The target is an SHSP domain-containing protein from Hadarchaeum, possibly a single domain of it.

Target sequence: MVKLPMVAPEICAHYHSGQRYEIHVKLPMVKKENIELSFSKKGFCIKAPRDDVVFATCYKLELPVDTNRIKTKYYDVEGLLEIIAPLLKPVKTKRIPIE

Starting minibinder sequence: QLLLNLGFGELVERKDGVVEFRNIPPEGEPVTEEEAEELLDELIEEYEVDEDDEDLVLLRNFIKSIISDYDSEAARRLARSNIAGFRRVLAARQ

Structure prediction before any mutation:
Amino acid sequence: MVKLPMVAPEICAHYHSGQRYEIHVKLPMVKKENIELSFSKKGFCIKAPRDDVVFATCYKLELPVDTNRIKTKYYDVEGLLEIIAPLLKPVKTKRIPIE
Amino acid sequence: QLLLNLGFGELVERKDGVVEFRNIPPEGEPVTEEEAEELLDELIEEYEVDEDDEDLVLLRNFIKSIISDYDSEAARRLARSNIAGFRRVLAARQ
Repeated sequence: MVKLPMVAPEICAHYHSGQRYEIHVKLPMVKKENIELSFSKKGFCIKAPRDDVVFATCYKLELPVDTNRIKTKYYDVEGLLEIIAPLLKPVKTKRIPIE
Repeated sequence: QLLLNLGFGELVERKDGVVEFRNIPPEGEPVTEEEAEELLDELIEEYEVDEDDEDLVLLRNFIKSIISDYDSEAARRLARSNIAGFRRVLAARQ
């Protein structure tokens, strides 16, 4: 019996102006129902089996996210998992008036 | 802000600030579930990690899941790689 290889999926992350992480995970030919995604405030793990391979790993985030507001969308034709994870404390700035 | 892979792979930063990850196969000796728990217990004691630390809980659950579901040399090597990554996270907290 051939055991399935385990690989980390290709991932791309964009940090949006102190507001959120926008994370794209490439899971080609993975069925949506087979994706297991778990978050802590500063990390996440994914496990996504396919017939011939298992995509699996964990990641650490530098900034804590609000796990209650994470949104996901899976584009099954492309095999792309989109994760929007807002920061727990979004960066705020003040405009300082010149007098 | 940088996404840190706990397991294996290489992060490649592009000029637009986007961080990309390249897959590198896991190396090192495979661990059993029991050996993984022993390694985690050592890290918990060494770095005084709380048992309810969210990163610890997340990692422990992940390791149990991959070994339980796939129990293979690859899954056991992945577990070791993620524990080693967690050690680096703990060291950076100091």

All structures here are computer models of the binder with its target, and every binding outcome is a prediction drawn from them, not a measurement.

What does p.Asn23Phe do to a binder loop residue that lies against target Val7 and Ala8 and hydrogen-bonds to the Ala8 backbone? Predicted binding is much weaker than for the starting design, which remains the reference (the best design so far). The variant has no reliable pose. Phenylalanine cannot make the side-chain hydrogen bond, and its ring may be too bulky here.

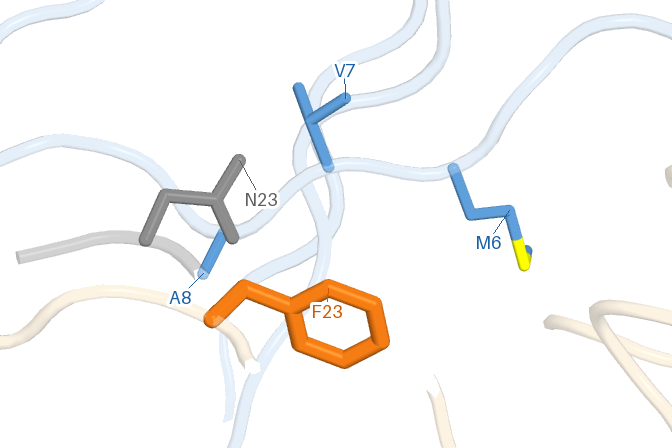
The p.Asn23Phe site near target Met6, Val7 and Ala8, with the old side chain gray, the new one orange and target residues blue. The close-ups each come from a single predicted structure, whose polar contacts are dashed; only those that persist from model to model count as bonds in the text.

Binder Leu58, in the second helix, rests on target Ser38, Phe39, Gly43, Phe44 and Cys45, so how does p.Leu58Ser fare? The calculation strongly disfavors it and cannot place the binder with confidence. Small, polar serine probably leaves this patch without the nonpolar cover that leucine provides.

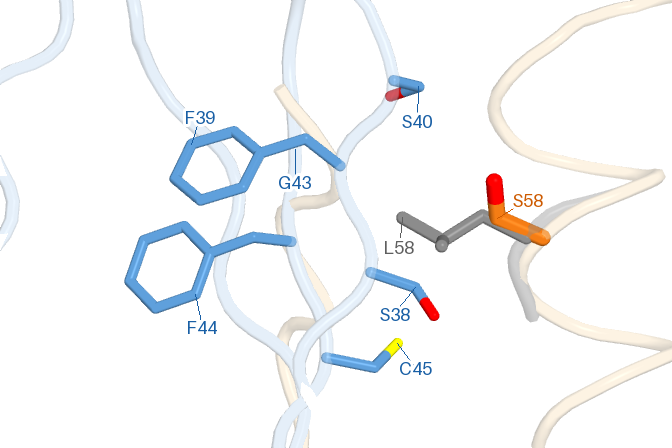
The p.Leu58Ser variant overlaid on the earlier pose, near target Ser38, Phe39, Phe44 and Cys45.

What follows from p.Asn5Glu in the binder's first strand, where asparagine hydrogen-bonds to target Thr57 and touches Tyr59? Computed binding goes down, and the pose becomes uncertain. Glutamate is longer and charged, and its side chain normally cannot donate a hydrogen bond, any of which could suit this spot poorly.

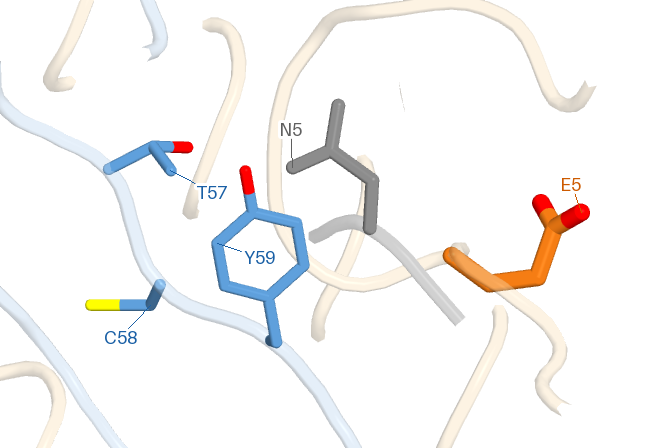
The p.Asn5Glu variant overlaid on the earlier pose, beside target Thr57, Cys58 and Tyr59.

Next door, binder Leu4 touches target Lys60 and pairs with its backbone; what is the effect of p.Leu4Ile? Predicted binding is essentially unchanged, and the reference stands. Isoleucine keeps both interactions, although binder Leu3 loses touch with target Tyr59. A backbone hydrogen bond likely depends little on which of these similar side chains is present.

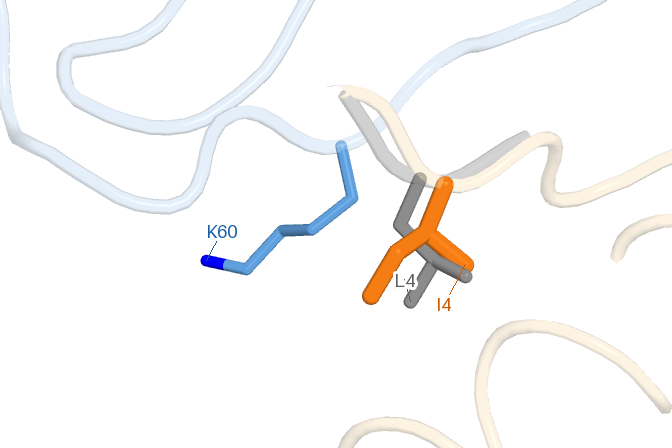
The p.Leu4Ile substitution beside target Lys60.

How does the design respond to p.Tyr70Leu, where the binder's second helix sets a ring against target Met6, Lys47 and Val54? The variant is predicted to bind far more weakly, and no dependable pose emerges. Leucine is hydrophobic, but probably lacks the reach and broad, flat face needed to span these residues.

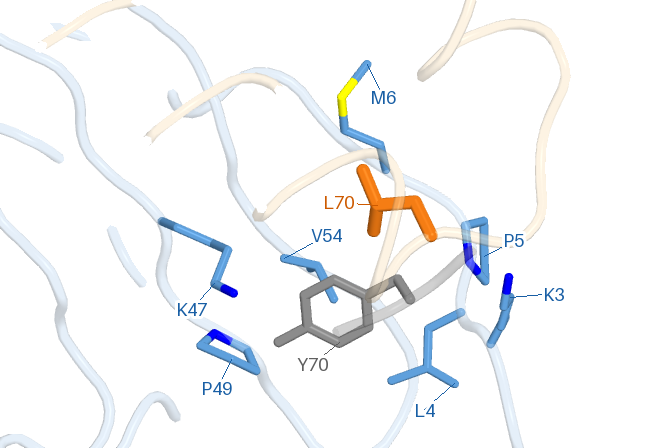
The p.Tyr70Leu site with target Met6, Lys47, Pro49 and Val54.

What happens with p.Phe8Ile, in a binder loop where phenylalanine leans on target Val7? Computed binding stays about level, so the substitution is not kept. Isoleucine makes no lasting contact with the target, which suggests that the ring's contact contributes little.

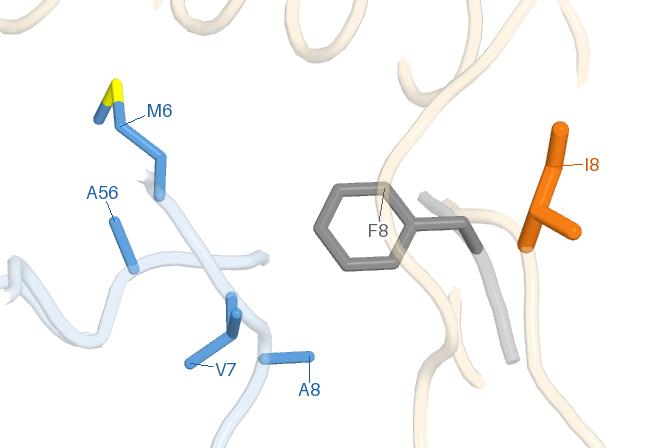
The p.Phe8Ile site near target Met6, Val7, Ala8 and Ala56.

Binder Phe62, in the second helix, covers target Cys45, Ala56, Thr57 and Cys58; what comes of p.Phe62Glu? Predicted binding is sharply reduced, and the model settles on no clear arrangement. Burying a carboxylate against this largely nonpolar surface would cost it its water without supplying a compensating charge.

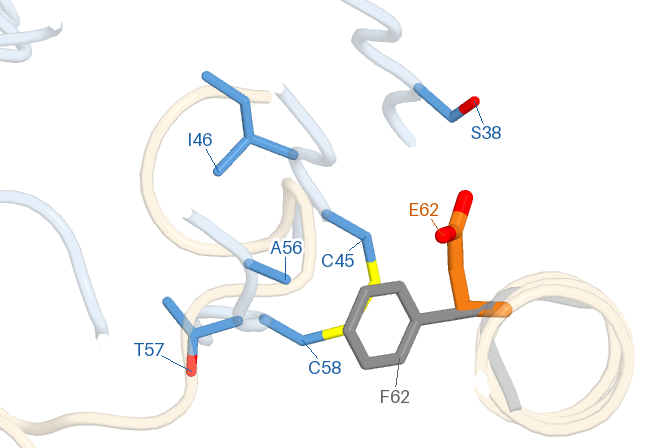
The p.Phe62Glu variant overlaid on the earlier pose, near target Cys45, Ala56, Thr57 and Cys58.

Back at binder Phe8 and its contact with target Val7, what does p.Phe8Pro do? It is strongly favored by the calculation and becomes the reference. Proline only grazes target Ala8. Elsewhere, binder Asp55 gains a salt bridge to target Lys60 and binder Phe21 reaches target Glu10, while binder Asn23 stops resting against target Ala8. Since isoleucine brings no gain, the benefit may come from proline restricting the loop's backbone rather than from removing the aromatic ring.

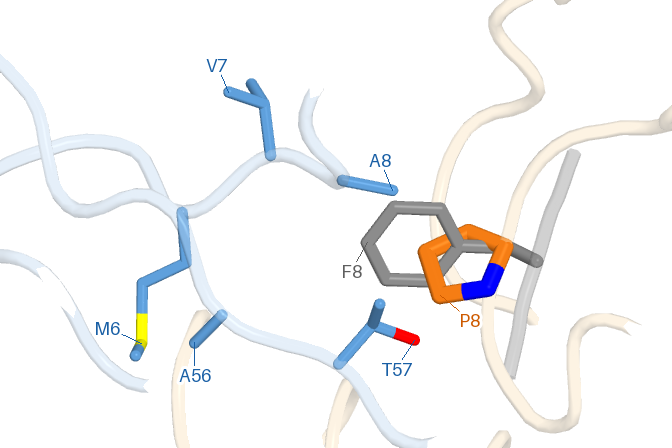
The p.Phe8Pro site near target Met6, Val7, Ala8, Ala56 and Thr57.

How does p.Phe62His fare, replacing the binder ring that lies over target Cys45, Ala56, Thr57 and Cys58? Predicted binding is much weaker than for the Pro8 reference, with no trustworthy pose. Histidine is aromatic but smaller and more polar. Taken with the glutamate result, this suggests that the patch needs a sizable hydrophobic partner.

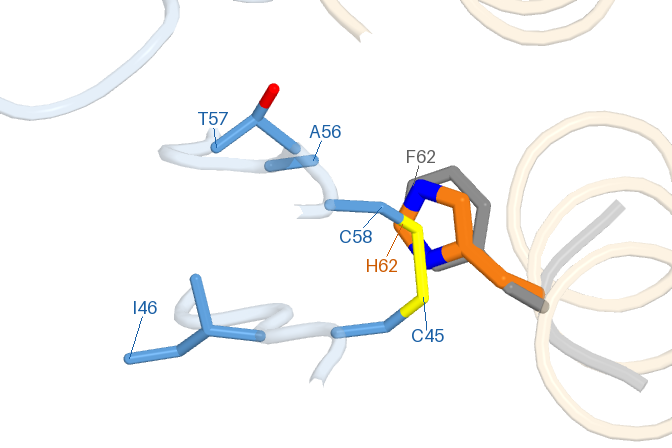
The p.Phe62His site facing target Cys45, Ile46, Ala56, Thr57 and Cys58.

In the binder's third helix, Leu78 contacts target Met6 and Ala56, so what is the result of p.Leu78Ala? The variant is predicted to bind more weakly. Alanine loses Ala56 and only brushes Met6, probably leaving a gap. A new backbone hydrogen bond from binder Gln1 to target Glu62 apparently does not make up for it.

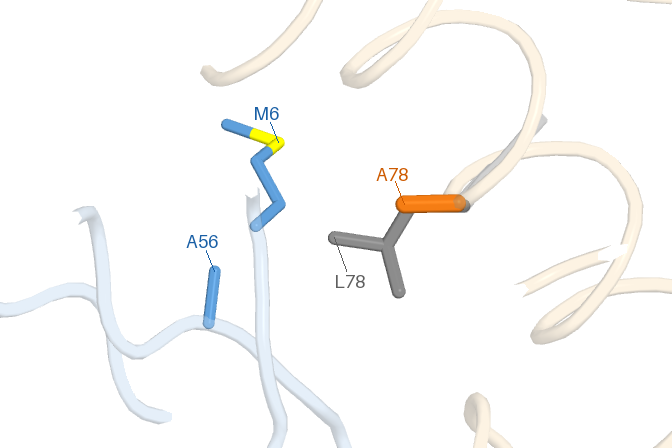
The p.Leu78Ala substitution opposite target Met6 and Ala56.

What about p.Ile66Phe, where the binder's second helix meets target Met6 and Lys47? Computed binding drops steeply, and the binder's placement is unreliable. Both side chains are hydrophobic, so shape is the likelier cause, with the larger, rigid ring crowding the space near Met6.

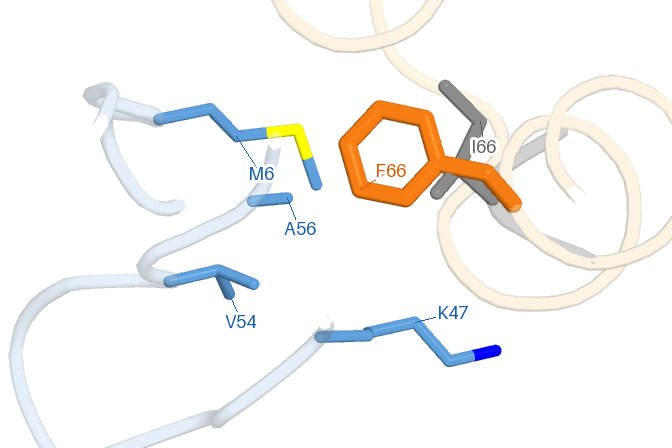
The p.Ile66Phe site among target Met6, Lys47, Val54 and Ala56.

Binder Glu20, in the third strand, has no steady contact with the target; what does p.Glu20Arg bring? Predicted binding is improved, and this variant, still carrying Pro8, becomes the reference. Arginine lies against target Cys12, and binder Gly17 gains a backbone hydrogen bond with target Tyr15. Among other shifts, binder Asn5 loses its bond to target Thr57, and binder Phe21 leaves target Ala8 and Glu10. The added contacts may help, as may a positive charge replacing a negative one near target Glu10.

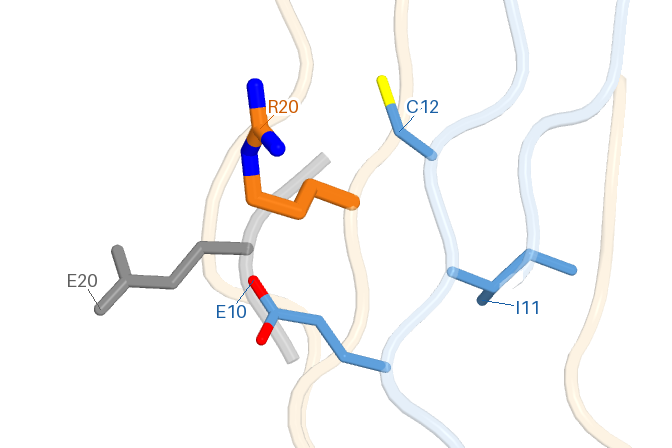
The p.Glu20Arg substitution alongside target Glu10, Ile11 and Cys12.

What is the effect of p.Ile24Ala, at a binder loop residue with no regular target contact? The variant is predicted to bind more tightly, so Ala24 joins Pro8 and Arg20 in the reference. Its backbone hydrogen-bonds with that of target Ala8. Binder Asn23 shifts its hydrogen bond from target Ala8 to the Glu10 backbone, and binder Arg20 forms a salt bridge with that glutamate. Binder Pro8 settles against target Ala8, while binder Ala75 eases away from target Met6. The smaller side chain plausibly lets the two backbones approach.

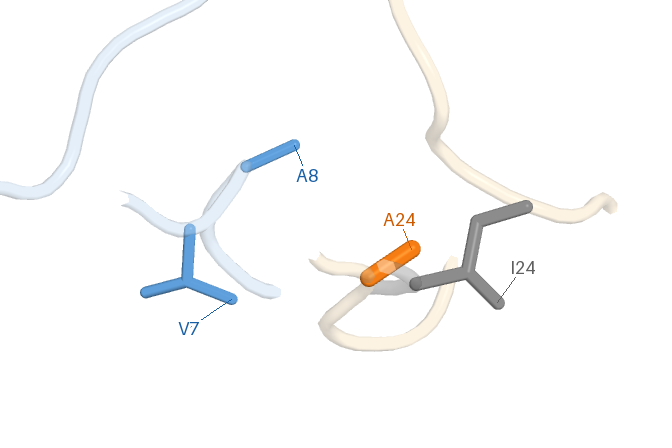
The p.Ile24Ala site next to target Val7 and Ala8.

With binder Ala75, in the third helix, now only skimming target Met6, how does p.Ala75Arg turn out? It is heavily disfavored by the calculation, which yields no convincing pose. A light contact need not mean spare room, and a long, charged side chain may disrupt the nonpolar cluster around Met6.

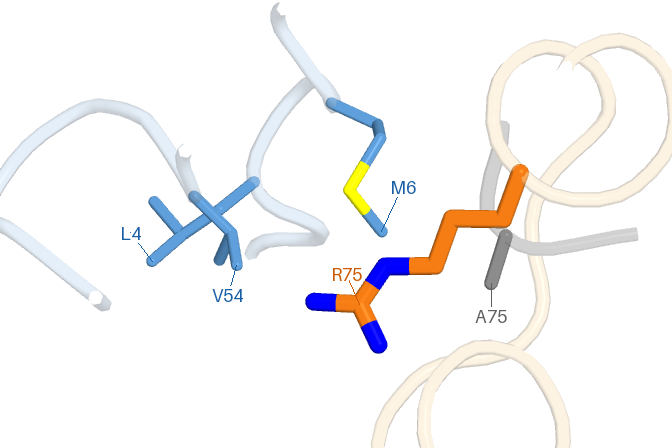
The p.Ala75Arg site near target Leu4, Met6 and Val54.

What does p.Leu78Phe do where the binder's leucine meets target Met6 and Ala56? Predicted binding is greatly reduced. Phenylalanine keeps those contacts and adds target Val7 and Ala8, and binder Glu54 touches target Lys41, though binder Arg20 leaves target Cys12. The contacts alone do not explain so large a drop. As alanine is also disfavored, the site probably suits a side chain of about leucine's size.

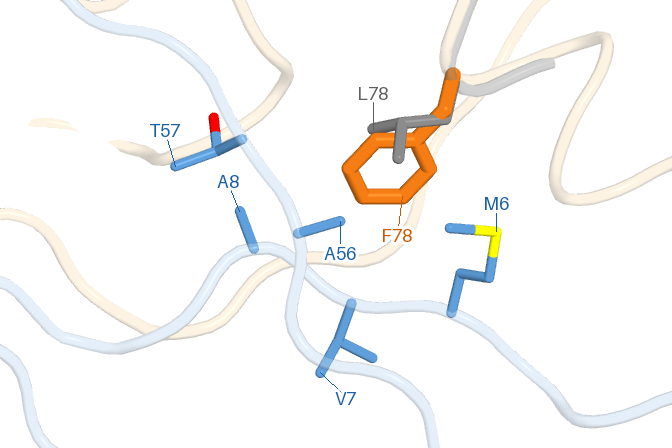
The p.Leu78Phe substitution among target Met6, Val7, Ala8, Ala56 and Thr57.

Binder Leu3, in the first strand, nestles among target Ala13, Phe44, Tyr59 and Leu61; what follows from p.Leu3Trp? Computed binding goes down a long way. Tryptophan trades Tyr59 for target Tyr21 and Ile23, and the binder's second helix adds contacts with target Ser40, Lys41 and Lys60. These changes offer no clear explanation, but the bulky indole may strain the fit in this hydrophobic pocket.

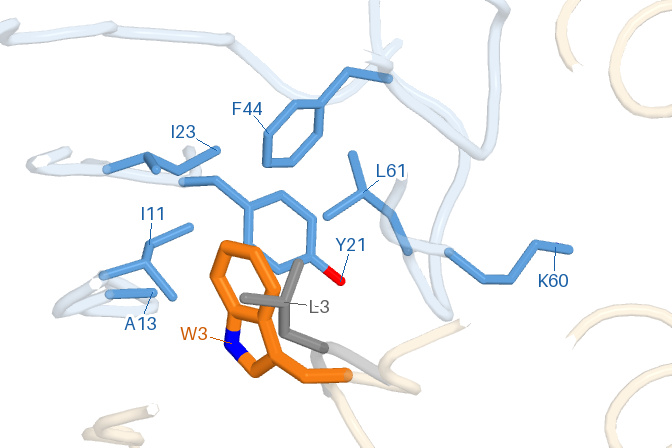
The p.Leu3Trp site amid target Ala13, Tyr21, Ile23, Phe44 and Leu61.

How does the design take p.Leu58Val, at the binder position covering target Ser38, Phe39, Gly43, Phe44 and Cys45? Predicted binding is about the same, and leucine is retained. Valine touches a smaller patch made up of target Ser38, Ser40 and Cys45. Set beside the serine result, this suggests that nonpolar character matters more here than exact size.

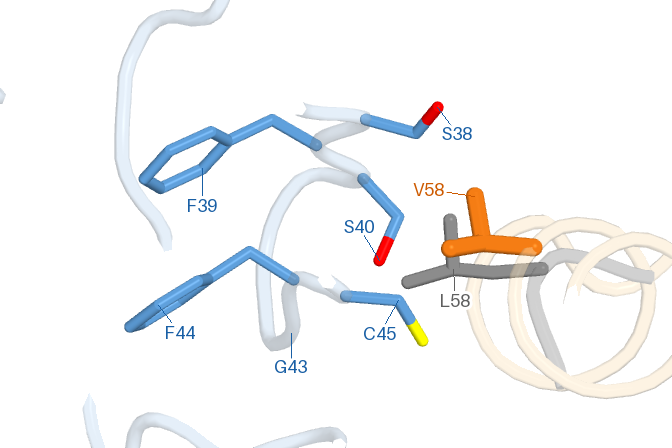
The p.Leu58Val substitution over target Ser38, Phe39, Ser40, Gly43, Phe44 and Cys45.

What comes of p.Leu4Phe, now that binder Leu4 holds target Lys60 only through a backbone hydrogen bond? The calculation shows no real preference, leaving the reference as it is. Phenylalanine keeps the bond and lies against target Lys60 and Glu62. Binder Asp55 also presses against that lysine, while binder Asn23 loses its bond to target Glu10. As with isoleucine, the backbone pairing seems to be what counts.

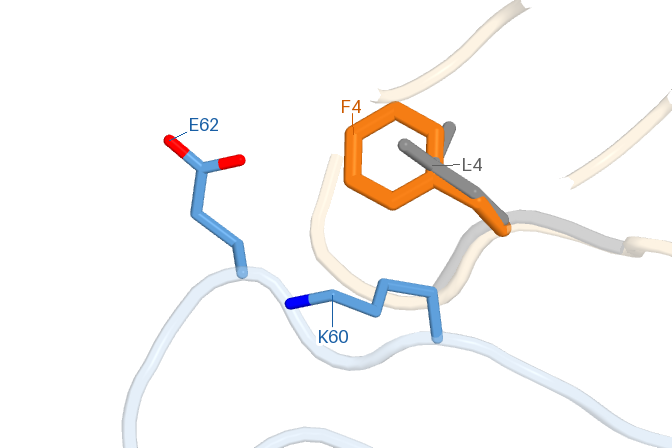
The p.Leu4Phe substitution beside target Lys60 and Glu62.

Binder Glu54, in the second helix, makes a salt bridge with target Lys41 and a hydrogen bond to its backbone, so what does p.Glu54Ser do? Computed binding barely moves, and glutamate stays. Serine is only in faint contact with target Ser40 and Lys41, but binder Asp55 gains a hydrogen bond to the target Lys42 backbone and binder Leu58 reaches target Ser40. These may compensate, or the salt bridge may be worth little in competition with water.

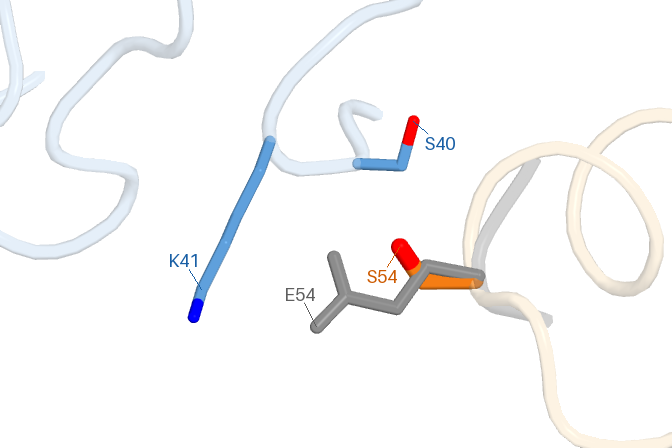
The p.Glu54Ser site near target Ser40 and Lys41.

The best design overall is p.Phe8Pro/p.Glu20Arg/p.Ile24Ala, which has a confidently modeled interface and much stronger predicted binding than the starting design.

Final sequence: QLLLNLGPGELVERKDGVVRFRNAPPEGEPVTEEEAEELLDELIEEYEVDEDDEDLVLLRNFIKSIISDYDSEAARRLARSNIAGFRRVLAARQ

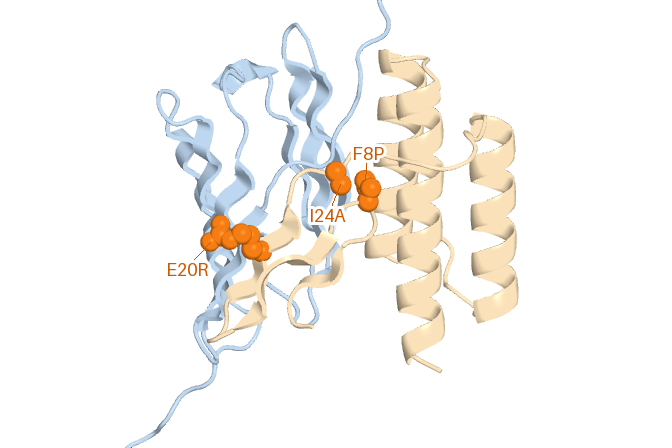
The final complex, with the target pale blue, the binder pale orange and the side chains that differ from the start as orange spheres.

For this target, the predictions favor a binder that pairs its backbone with target strands on both sides and covers the nonpolar surfaces closely. Binder Leu4 and Leu6 pair with target Lys60 and Cys58, while binder Gly17, Val19, Phe21 and Ala24 follow the target from Tyr15 to Ala8. Around these pairings, the calculation prefers proline at binder position 8, arginine at 20 near target Glu10, and a small residue at 24, with asparagine retained at 5 and 23.

The favored hydrophobic set in the binder is Leu3 in the pocket by target Phe44, leucine or valine at 58, Phe62 over target Cys45 and Ala56, and Ile66, Tyr70 and Leu78 around target Met6. Binder positions 4 and 54 tolerate the substitutions tried. The predictions argue against polar residues at binder positions 58 and 62, glutamate at 5, smaller side chains at 70 and 78, and added bulk at 3, 23, 66, 75 and 78, even where that bulk touches more of the target.